# Designing a minibinder against bacterial Neuromedin U

A tryptophan near the start of the target chain marks one end of this binding site. It begins a long, largely hydrophobic strand, with further strands forming a broad surface alongside. The target is a bacterial protein annotated as Neuromedin U, and the sequence shown may be one domain of it.

Target sequence: MEKGTGSDNWSAGPAFVALQMKGPWVYGGLATHLWSYSGSDHEVNLTSLQPFINYNLEDGWYLTSNPVITANWSADNGNVWTVPIGGGFGRVFKVGKQPVNASLRAFYNVESPETGADWQLQFQIQFLFPK

Starting binder, 68 residues: DDEEELEELREEANEQQADDLIARAVEEAIEILEEEVGGSPTYYILYFKYKADNFIIAFAVVYYPKVN

Structure prediction before any mutation:
């Protein structure tokens, strides 16, 4: 009895980020791809792109946009892409002695699977620890 | 002096942003794979980051060897 069929089910997900800072601008993005090789019913083939752009204002404020664009290549036609548009603003400031970076973003999907959400609202707080 | 401190905080925020982008991508990959296998998978991460005055790059690979 031969027993060597596809028992090793592996996946890999490389990701790459580049950001450049030039004057008041911070820009770049992230690109990832996740796929699995398997003889099973489960197959993953997903690309994700996240362009990123910030424009720094006075007093720690900034404008920001970083839509997460995804393509699920395993989905049926018409359900491959999710393409949001939008952005928001944030601020780097101190609460007492603790510096923080807080932001609020809103996105609307101009392309999405039928079961996906049409819009989203994101609030983020990061605590900063300068060297 | 206050402007120098703000610049340092922005630099820290930019570096954290790059780290968060990579970390979120890794977390999403793991969440997708956990749904596929229905459990807590073992995975490996290879990570590289380089920072210069006006430029940050980071690279990661998540590898999930489903053995057994």
């Amino acid at each position: 009895m031969e027993k060597g069929t596809g028992s090793d089910n592996w996946s890999a997900g490389p990701a790459f980020v580049a950001l450049q800072m030039k004057g008041p601008w911070v820009y770049g993005g992230l690109a990832t791809h996740l796929w699995s090789y398997s003889g099973s019913d489960h197959e993953v083939n997903l690309t994700s792109l996240q362009p990123f752009i910030n424009y720094n204002l006075e007093d720690g404020w900034y404008l920001t946009s970083n839509p997460v664009i995804t393509a699920n290549w395993s989905a049926d036609n018409g359900n491959v892409w999710t393409v949001p548009i939008g952005g928001g603003f944030g601020r780097v400031f101190k609460v007492g002695k603790q510096p923080v970076n807080a932001s609020l973003r809103a996105f609307y999907n101009v392309e999405s699977p039928e079961t996906g959400a049409d819009w989203q609202l994101q609030f983020q707080i990061q605590f900063l620890f300068p060297k | 002096d206050d402007e120098e401190e703000l610049e340092e905080l922005r630099e820290e925020a930019n570096e954290q942003q790059a780290d968060d982008l990579i970390a979120r991508a890794v977390e999403e990959a793991i969440e997708i794979l956990e749904e596929e296998v229905g459990g807590s998978p073992t995975y490996y991460i290879l990570y590289f980051k380089y920072k210069a005055d006006n430029f940050i790059i980071a690279f990661a690979v998540v590898y999930y060897p489903k053995v057994n």

The binder's second strand pairs with the target through backbone hydrogen bonds, from target Asn9, beside that tryptophan (Trp10), to Met21. Its long helix lies across target Val92 and Leu128 at one end, Val17, Leu30 and Phe52 in the middle, and Leu34 and Val44 at the other end.

All structures here are computer models, and every effect on binding is predicted from them rather than measured. Each candidate is compared with the template, the best design so far, and its substitutions carry forward only if it becomes the new template.

## Ile22Ala + Val62Met

Ile22Ala + Val62Met is predicted to impair binding severely. In the template, binder Ile22 rests on target Ala15 and Val17, while the backbone of binder Val62 pairs with target Gly13. The candidate has no reliable modelled position on the target. Alanine may leave a hollow, or methionine may crowd the strand pairing, but their effects cannot be separated.

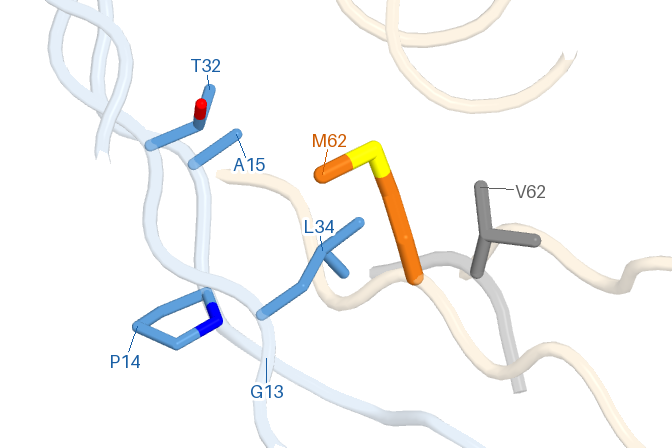
Val62Met near target Gly13, Ala15, Thr32 and Leu34, with the old side chain gray, the new one orange and target residues blue. Throughout, dashed lines are the polar contacts of just the one model drawn; the text counts only contacts that most of the models share.

## Gln16Ile

Gln16Ile is expected to hurt greatly. Binder Gln16 hydrogen-bonds to the backbone of target Phe127, and with isoleucine the binder's placement becomes uncertain. Isoleucine puts a branched, nonpolar group where a flexible amide was, although that one hydrogen bond does not readily explain so large an effect.

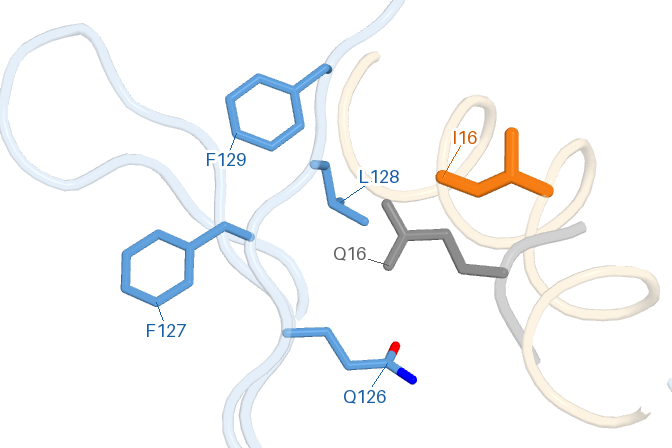
Gln16Ile, laid onto the template's pose, beside target Gln126, Phe127 and Leu128.

## Arg10Gln

Arg10Gln is predicted to impair binding. Binder Arg10 lies against target Asn56 and Gly60 and hydrogen-bonds to Asn56 and the Leu57 backbone. Glutamine touches target Asn56 and Val92 but makes neither bond, and binder Gln16 also loses its bond to target Phe127. The shorter side chain probably cannot reach the backbone around this target loop.

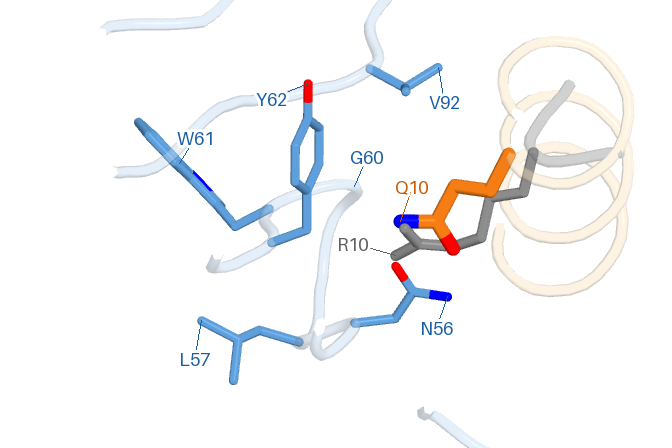
Arg10Gln among target Asn56, Leu57, Gly60 and Val92.

## Tyr63Arg + Tyr64Lys

Together, Tyr63Arg + Tyr64Lys are expected to hurt badly. Binder Tyr63 leans on target Trp10, and binder Tyr64 both touches target Ser11 and pairs with its backbone. No dependable complex emerges for the candidate. Replacing neighbouring aromatic rings with flexible positive charges may unsettle this end of the strand, though neither substitution can be blamed alone.

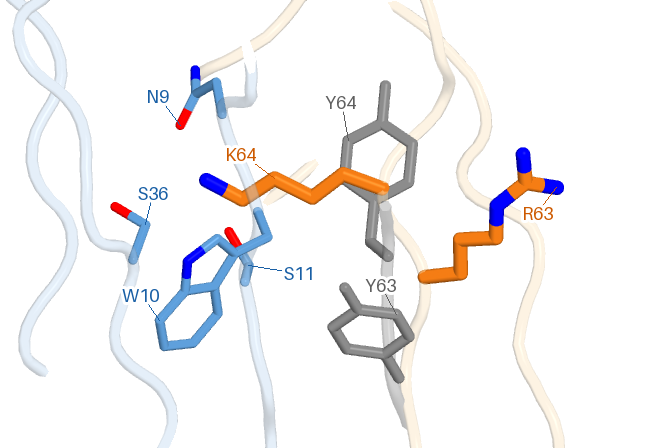
Tyr63Arg + Tyr64Lys, laid onto the template's pose, near target Asn9, Trp10 and Ser11.

## Asn14Ser + Lys66Glu

The pair Asn14Ser + Lys66Glu is predicted to impair binding. Binder position 14 shifts its contact from target Val26 to Met21. Binder Glu66 still touches target Asn9, but trades the backbone pairing there for a hydrogen bond to the target Ser7 backbone. Binder Leu21 also leaves target Leu30 and Gln50 for Phe52, so the cost could arise in several places.

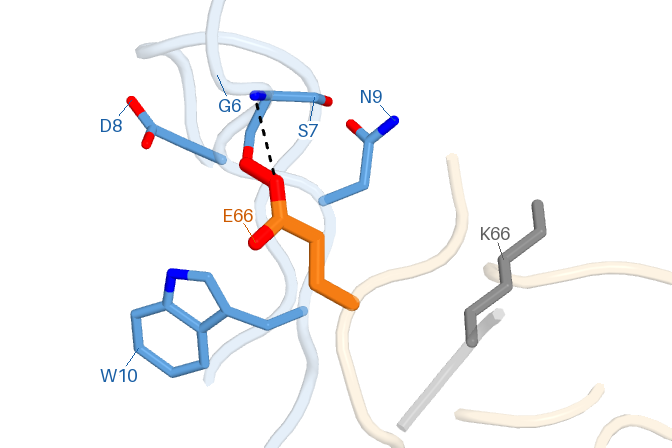
Lys66Glu near target Ser7, Asp8 and Asn9, with the old binder laid onto the new pose.

## Ala25Glu + Glu36Lys

Ala25Glu + Glu36Lys is expected to hurt substantially. Binder position 25 keeps target Leu30 and adds Thr32, while binder position 36 keeps target Val44 and adds Glu43. Farther away, the helix loses contacts with target Phe127, Phe129 and Pro130. One possible cause is the carboxylate pressed against hydrophobic Leu30, since a charge is costly to remove from water, but the lysine may contribute too.

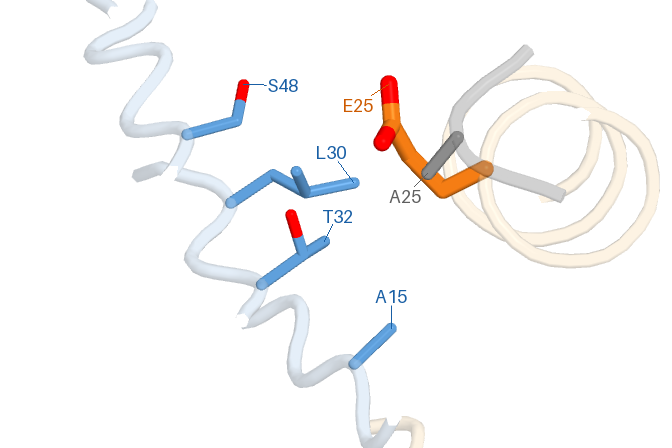
Ala25Glu facing target Ala15, Leu30 and Thr32.

## Ile22Leu

Ile22Leu is predicted to impair binding sharply. Binder Ile22 touches both target Ala15 and Val17, whereas leucine retains only Val17. Elsewhere, binder Lys51 comes close to the like charge of target Lys131. Leucine has the same atoms as isoleucine but branches farther from the backbone, which suggests that shape matters here as well as hydrophobicity.

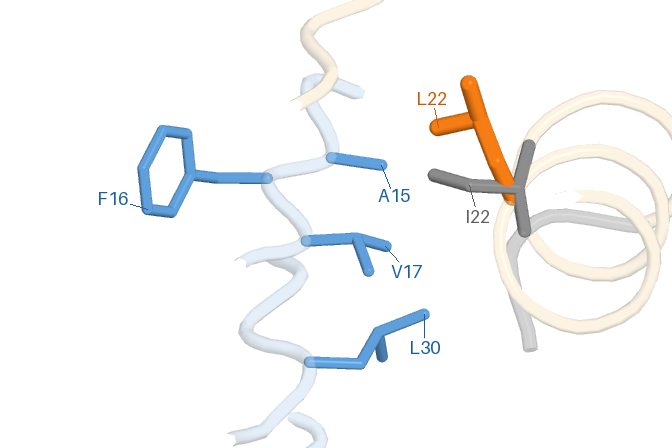
Ile22Leu beside target Ala15, Phe16, Val17 and Leu30.

## Ile22Trp

Ile22Trp is expected to hurt severely. The template's fit against target Ala15 and Val17 gives way to a complex that cannot be modelled with confidence. A large, rigid indole ring probably needs more room than exists between the binder helix and this target strand.

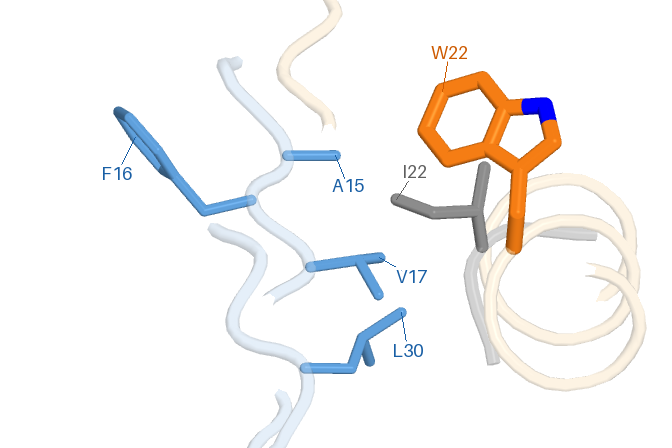
Ile22Trp beside target Ala15, Phe16, Val17 and Leu30.

## Gln17Tyr + Val37Phe

Gln17Tyr + Val37Phe is predicted to improve binding, and this candidate becomes the template. Binder Gln17 touches target Leu19 and Phe52; tyrosine gives up Leu19, keeps Phe52 and adds a hydrogen bond to target Asn66. Binder Val37 has no consistent partner, whereas phenylalanine reaches target Ser36 and Val44.

Tyrosine's ring and hydroxyl plausibly suit a patch that is part aromatic and part polar, while phenylalanine extends the packing at the helix end. Either or both could supply the gain.

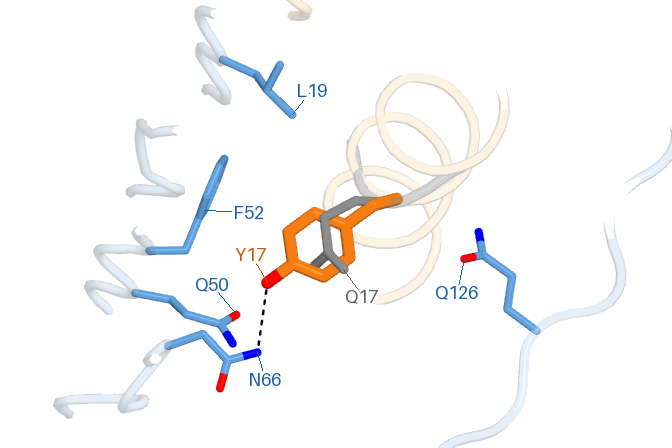
Gln17Tyr among target Leu19, Phe52 and Asn66.

## Asn14Phe + Phe37Met

Predicted binding is about unchanged with Asn14Phe + Phe37Met. At binder position 14, phenylalanine keeps the asparagine's contacts with target Leu19, Met21 and Val26 and adds Gln20. Binder Met37 loses target Ser36 and Val44 and only grazes Ser11. A gain may offset a loss, or both substitutions may matter little.

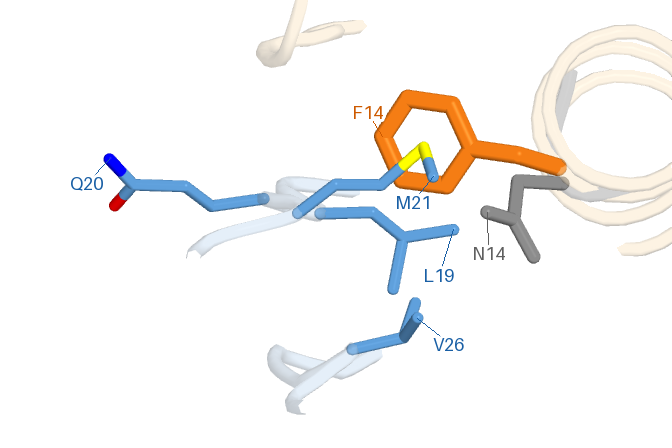
Asn14Phe near target Leu19, Gln20, Met21 and Val26.

## Glu5Val + Asn68Phe

Glu5Val + Asn68Phe is expected neither to help nor to hurt. Binder Glu5 forms a salt bridge with target Lys94, which valine scarcely reaches. Binder position 68 has no lasting contact with either side chain. The salt bridge appears dispensable in this pairing, perhaps because water competes for charges at the edge of an interface.

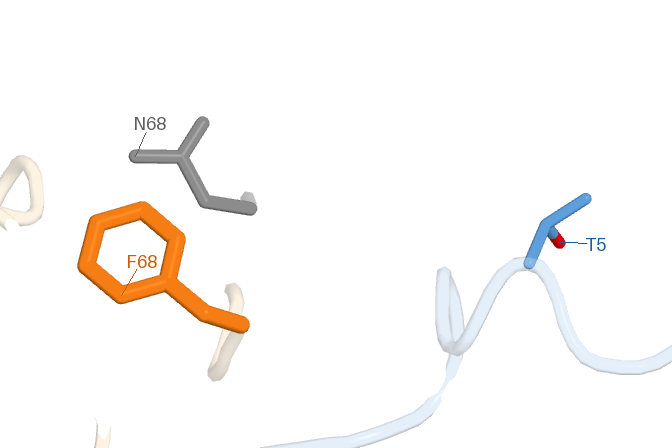
Asn68Phe with target Thr5.

## Tyr17Arg + Arg24Ala

Tyr17Arg + Arg24Ala leaves predicted binding much as it is. Binder Arg17 stays against target Phe52 and hydrogen-bonds to target Asn54 instead of Asn66, though it approaches the positive target Arg105. Binder position 24 has no regular partner before or after. Arginine's long stem and polar tip may stand in for tyrosine's ring and hydroxyl.

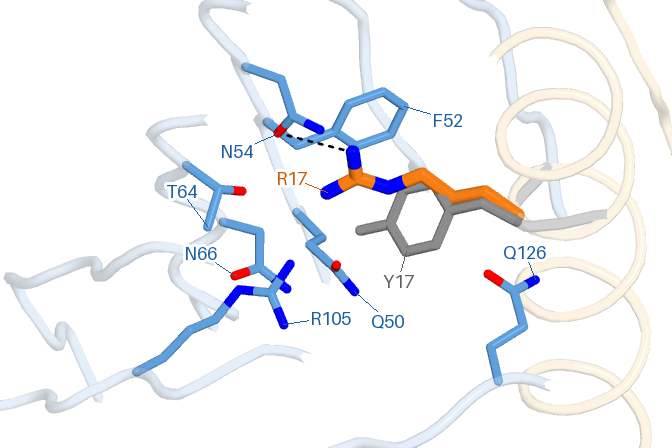
Tyr17Arg among target Phe52, Asn54, Asn66 and Arg105.

## Ile22Met

Ile22Met is predicted to make little difference. In the current template, binder Ile22 touches target Ala15, Phe16 and Val17, and methionine preserves them all. Its flexible, unbranched chain may adapt to a space that leucine and tryptophan fit poorly, although those substitutions belong to an earlier template.

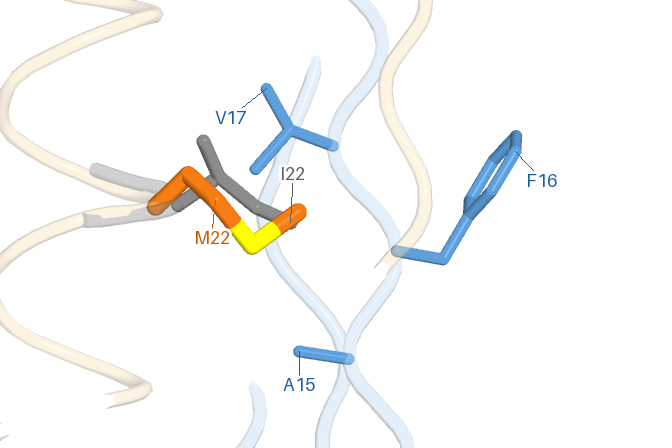
Ile22Met beside target Ala15, Phe16 and Val17.

## Leu33Phe

Leu33Phe is expected to help, and it joins Tyr17 and Phe37 in the template. Binder Leu33 touches target Ser11 and Leu34. Phenylalanine keeps these and spreads onto target Ala12, Gly13, Trp35 and Val44. The small serine, alanine and glycine probably leave room for a flat ring to lie across neighbouring strands. Binder Gln16 loses its hydrogen bond to target Phe127, so that bond appears not to be essential.

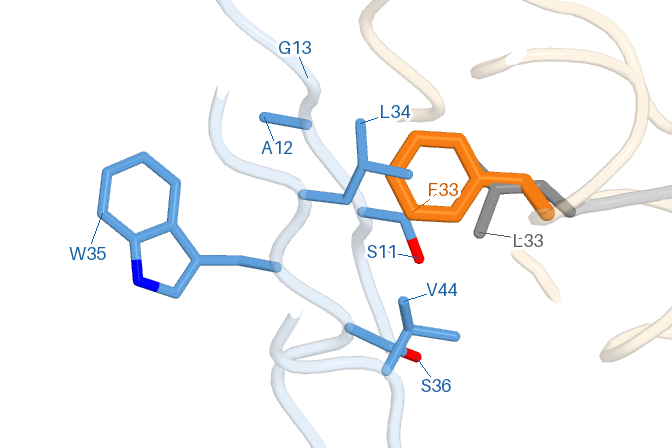
Leu33Phe among target Ser11, Ala12, Gly13, Leu34, Trp35 and Val44.

## Arg10Tyr + Asn54Lys

With Arg10Tyr + Asn54Lys, binding is expected to stay about level. Binder Tyr10 exchanges arginine's hydrogen bonds to target Asn56 and Leu57 for bonds to the Gly60 and Trp61 backbone, and adds packing against target Trp61, Tyr62 and Val92. Binder position 54 keeps its contact and backbone pairing with target Met21, as might be expected for a bond that uses no side chain.

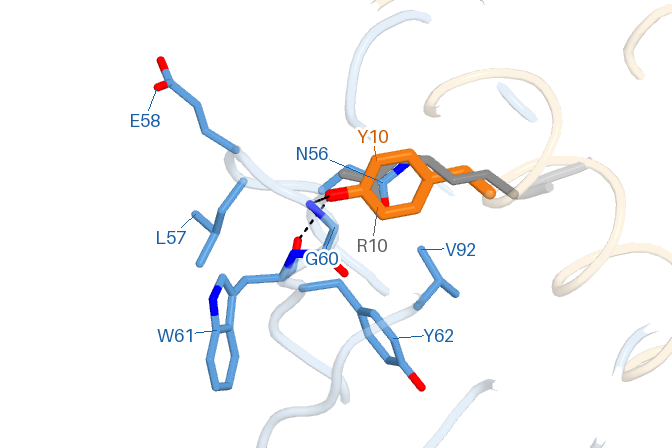
Arg10Tyr near target Asn56, Gly60, Trp61 and Tyr62.

## Arg10Tyr

On its own, Arg10Tyr has no clear predicted effect on binding. Tyrosine again bonds to the target Gly60 and Trp61 backbone and covers more surface than arginine. Meanwhile, binder Leu6 trades target Val92 for Asp59, and binder Leu9 trades target Leu128 and Pro130 for Lys94. These lost hydrophobic contacts may cancel the local gain. Unlike glutamine, both arginine and tyrosine bond to the target backbone, which may be what this position needs.

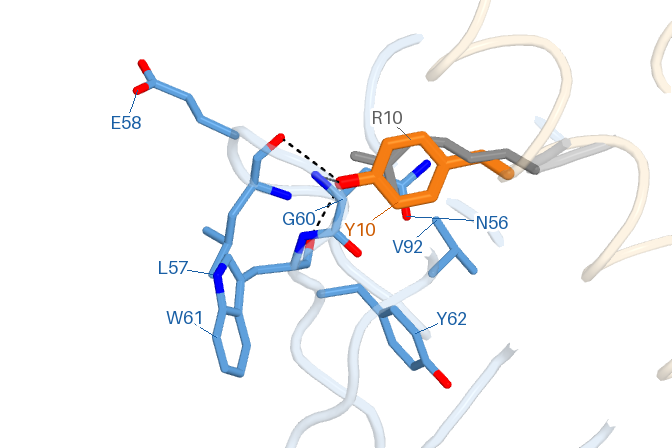
Arg10Tyr with target Asn56, Leu57, Gly60, Trp61 and Val92.

## Tyr17Pro

Tyr17Pro is predicted to impair binding drastically. Binder Tyr17 engages target Phe52 and Asn66, whereas the proline candidate finds no trustworthy placement. Proline lacks the amide hydrogen that a helix needs. Because glutamine, tyrosine and arginine are all accommodated here, a distorted helix is a likelier cause than the missing ring.

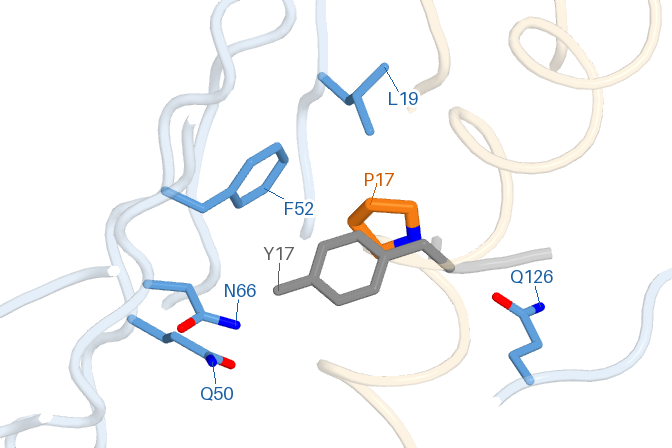
Tyr17Pro near target Leu19, Phe52 and Asn66.

## Glu36Asp

Little change in binding is expected from Glu36Asp. Both acidic side chains at binder position 36 rest against target Val44, so this contact seems to tolerate shortening by one carbon.

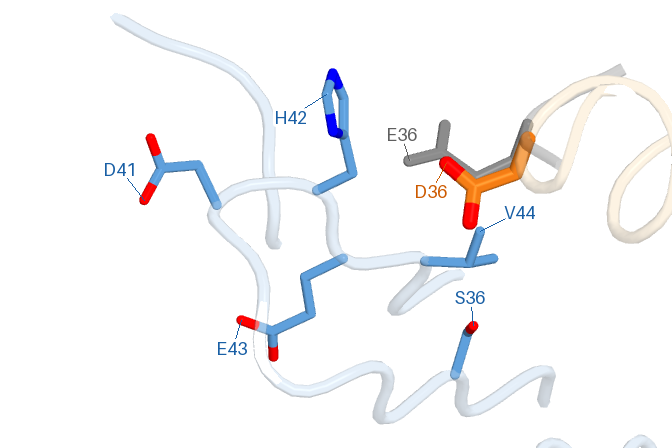
Glu36Asp near target His42, Glu43 and Val44.

## Val61Leu

Val61Leu is predicted to be roughly neutral. Leucine at binder position 61 touches target Pro14 just as valine does, while the distant binder Glu12 loses contact with target Leu128. Either aliphatic side chain seems adequate against the proline ring.

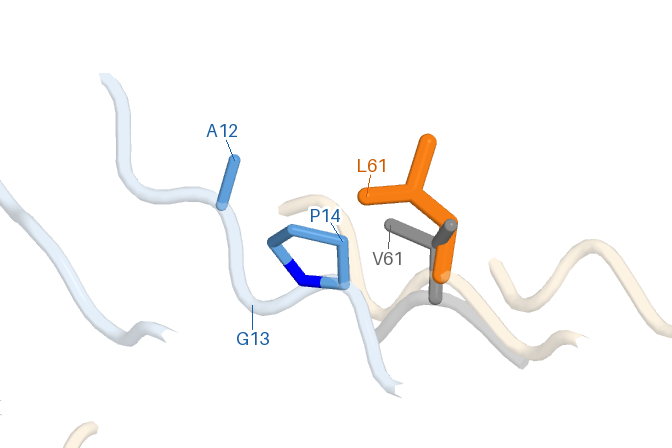
Val61Leu beside target Ala12, Gly13 and Pro14.

## What this target wants from a binder

The best design carries Gln17Tyr + Leu33Phe + Val37Phe. It is predicted to bind far better than the starting design, and its interface is modelled with confidence.

Final binder: DDEEELEELREEANEQYADDLIARAVEEAIEIFEEEFGGSPTYYILYFKYKADNFIIAFAVVYYPKVN

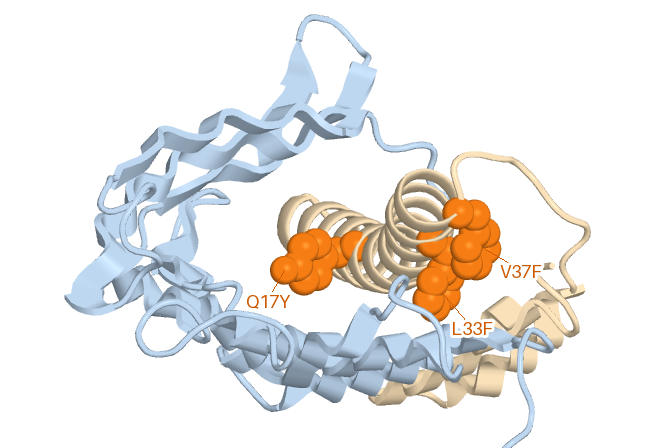
The whole final complex, with the target pale blue, the binder pale orange and side chains that differ from the start as orange spheres.

The predictions favor a binder strand paired along the target from Asn9 to Met21, with an unbroken helix covering the adjacent surface. On that helix, the clearest single gain is phenylalanine at binder position 33, lying between target Gly13, Leu34 and their neighbours. Binder Tyr17 and Phe37 are favored as a pair, although neither is shown to be indispensable. Position 17 appears to suit a side chain that can both rest on target Phe52 and make a hydrogen bond nearby.

At binder position 22, the predictions favor isoleucine or methionine, fitted against target Ala15 and Val17. Binder position 10 suits arginine or tyrosine, long enough to bond to the backbone around target Gly60, and binder Gln16 is worth keeping. Conservative substitutions at binder positions 36 and 61 are tolerated without predicted benefit.

The predictions disfavor leucine or tryptophan at binder position 22, isoleucine at 16, glutamine at 10 and proline at 17. They also disfavor Ile22Ala + Val62Met, Asn14Ser + Lys66Glu, Ala25Glu + Glu36Lys and positive charges in place of binder Tyr63 and Tyr64, though each of these warnings applies to the pair as a whole.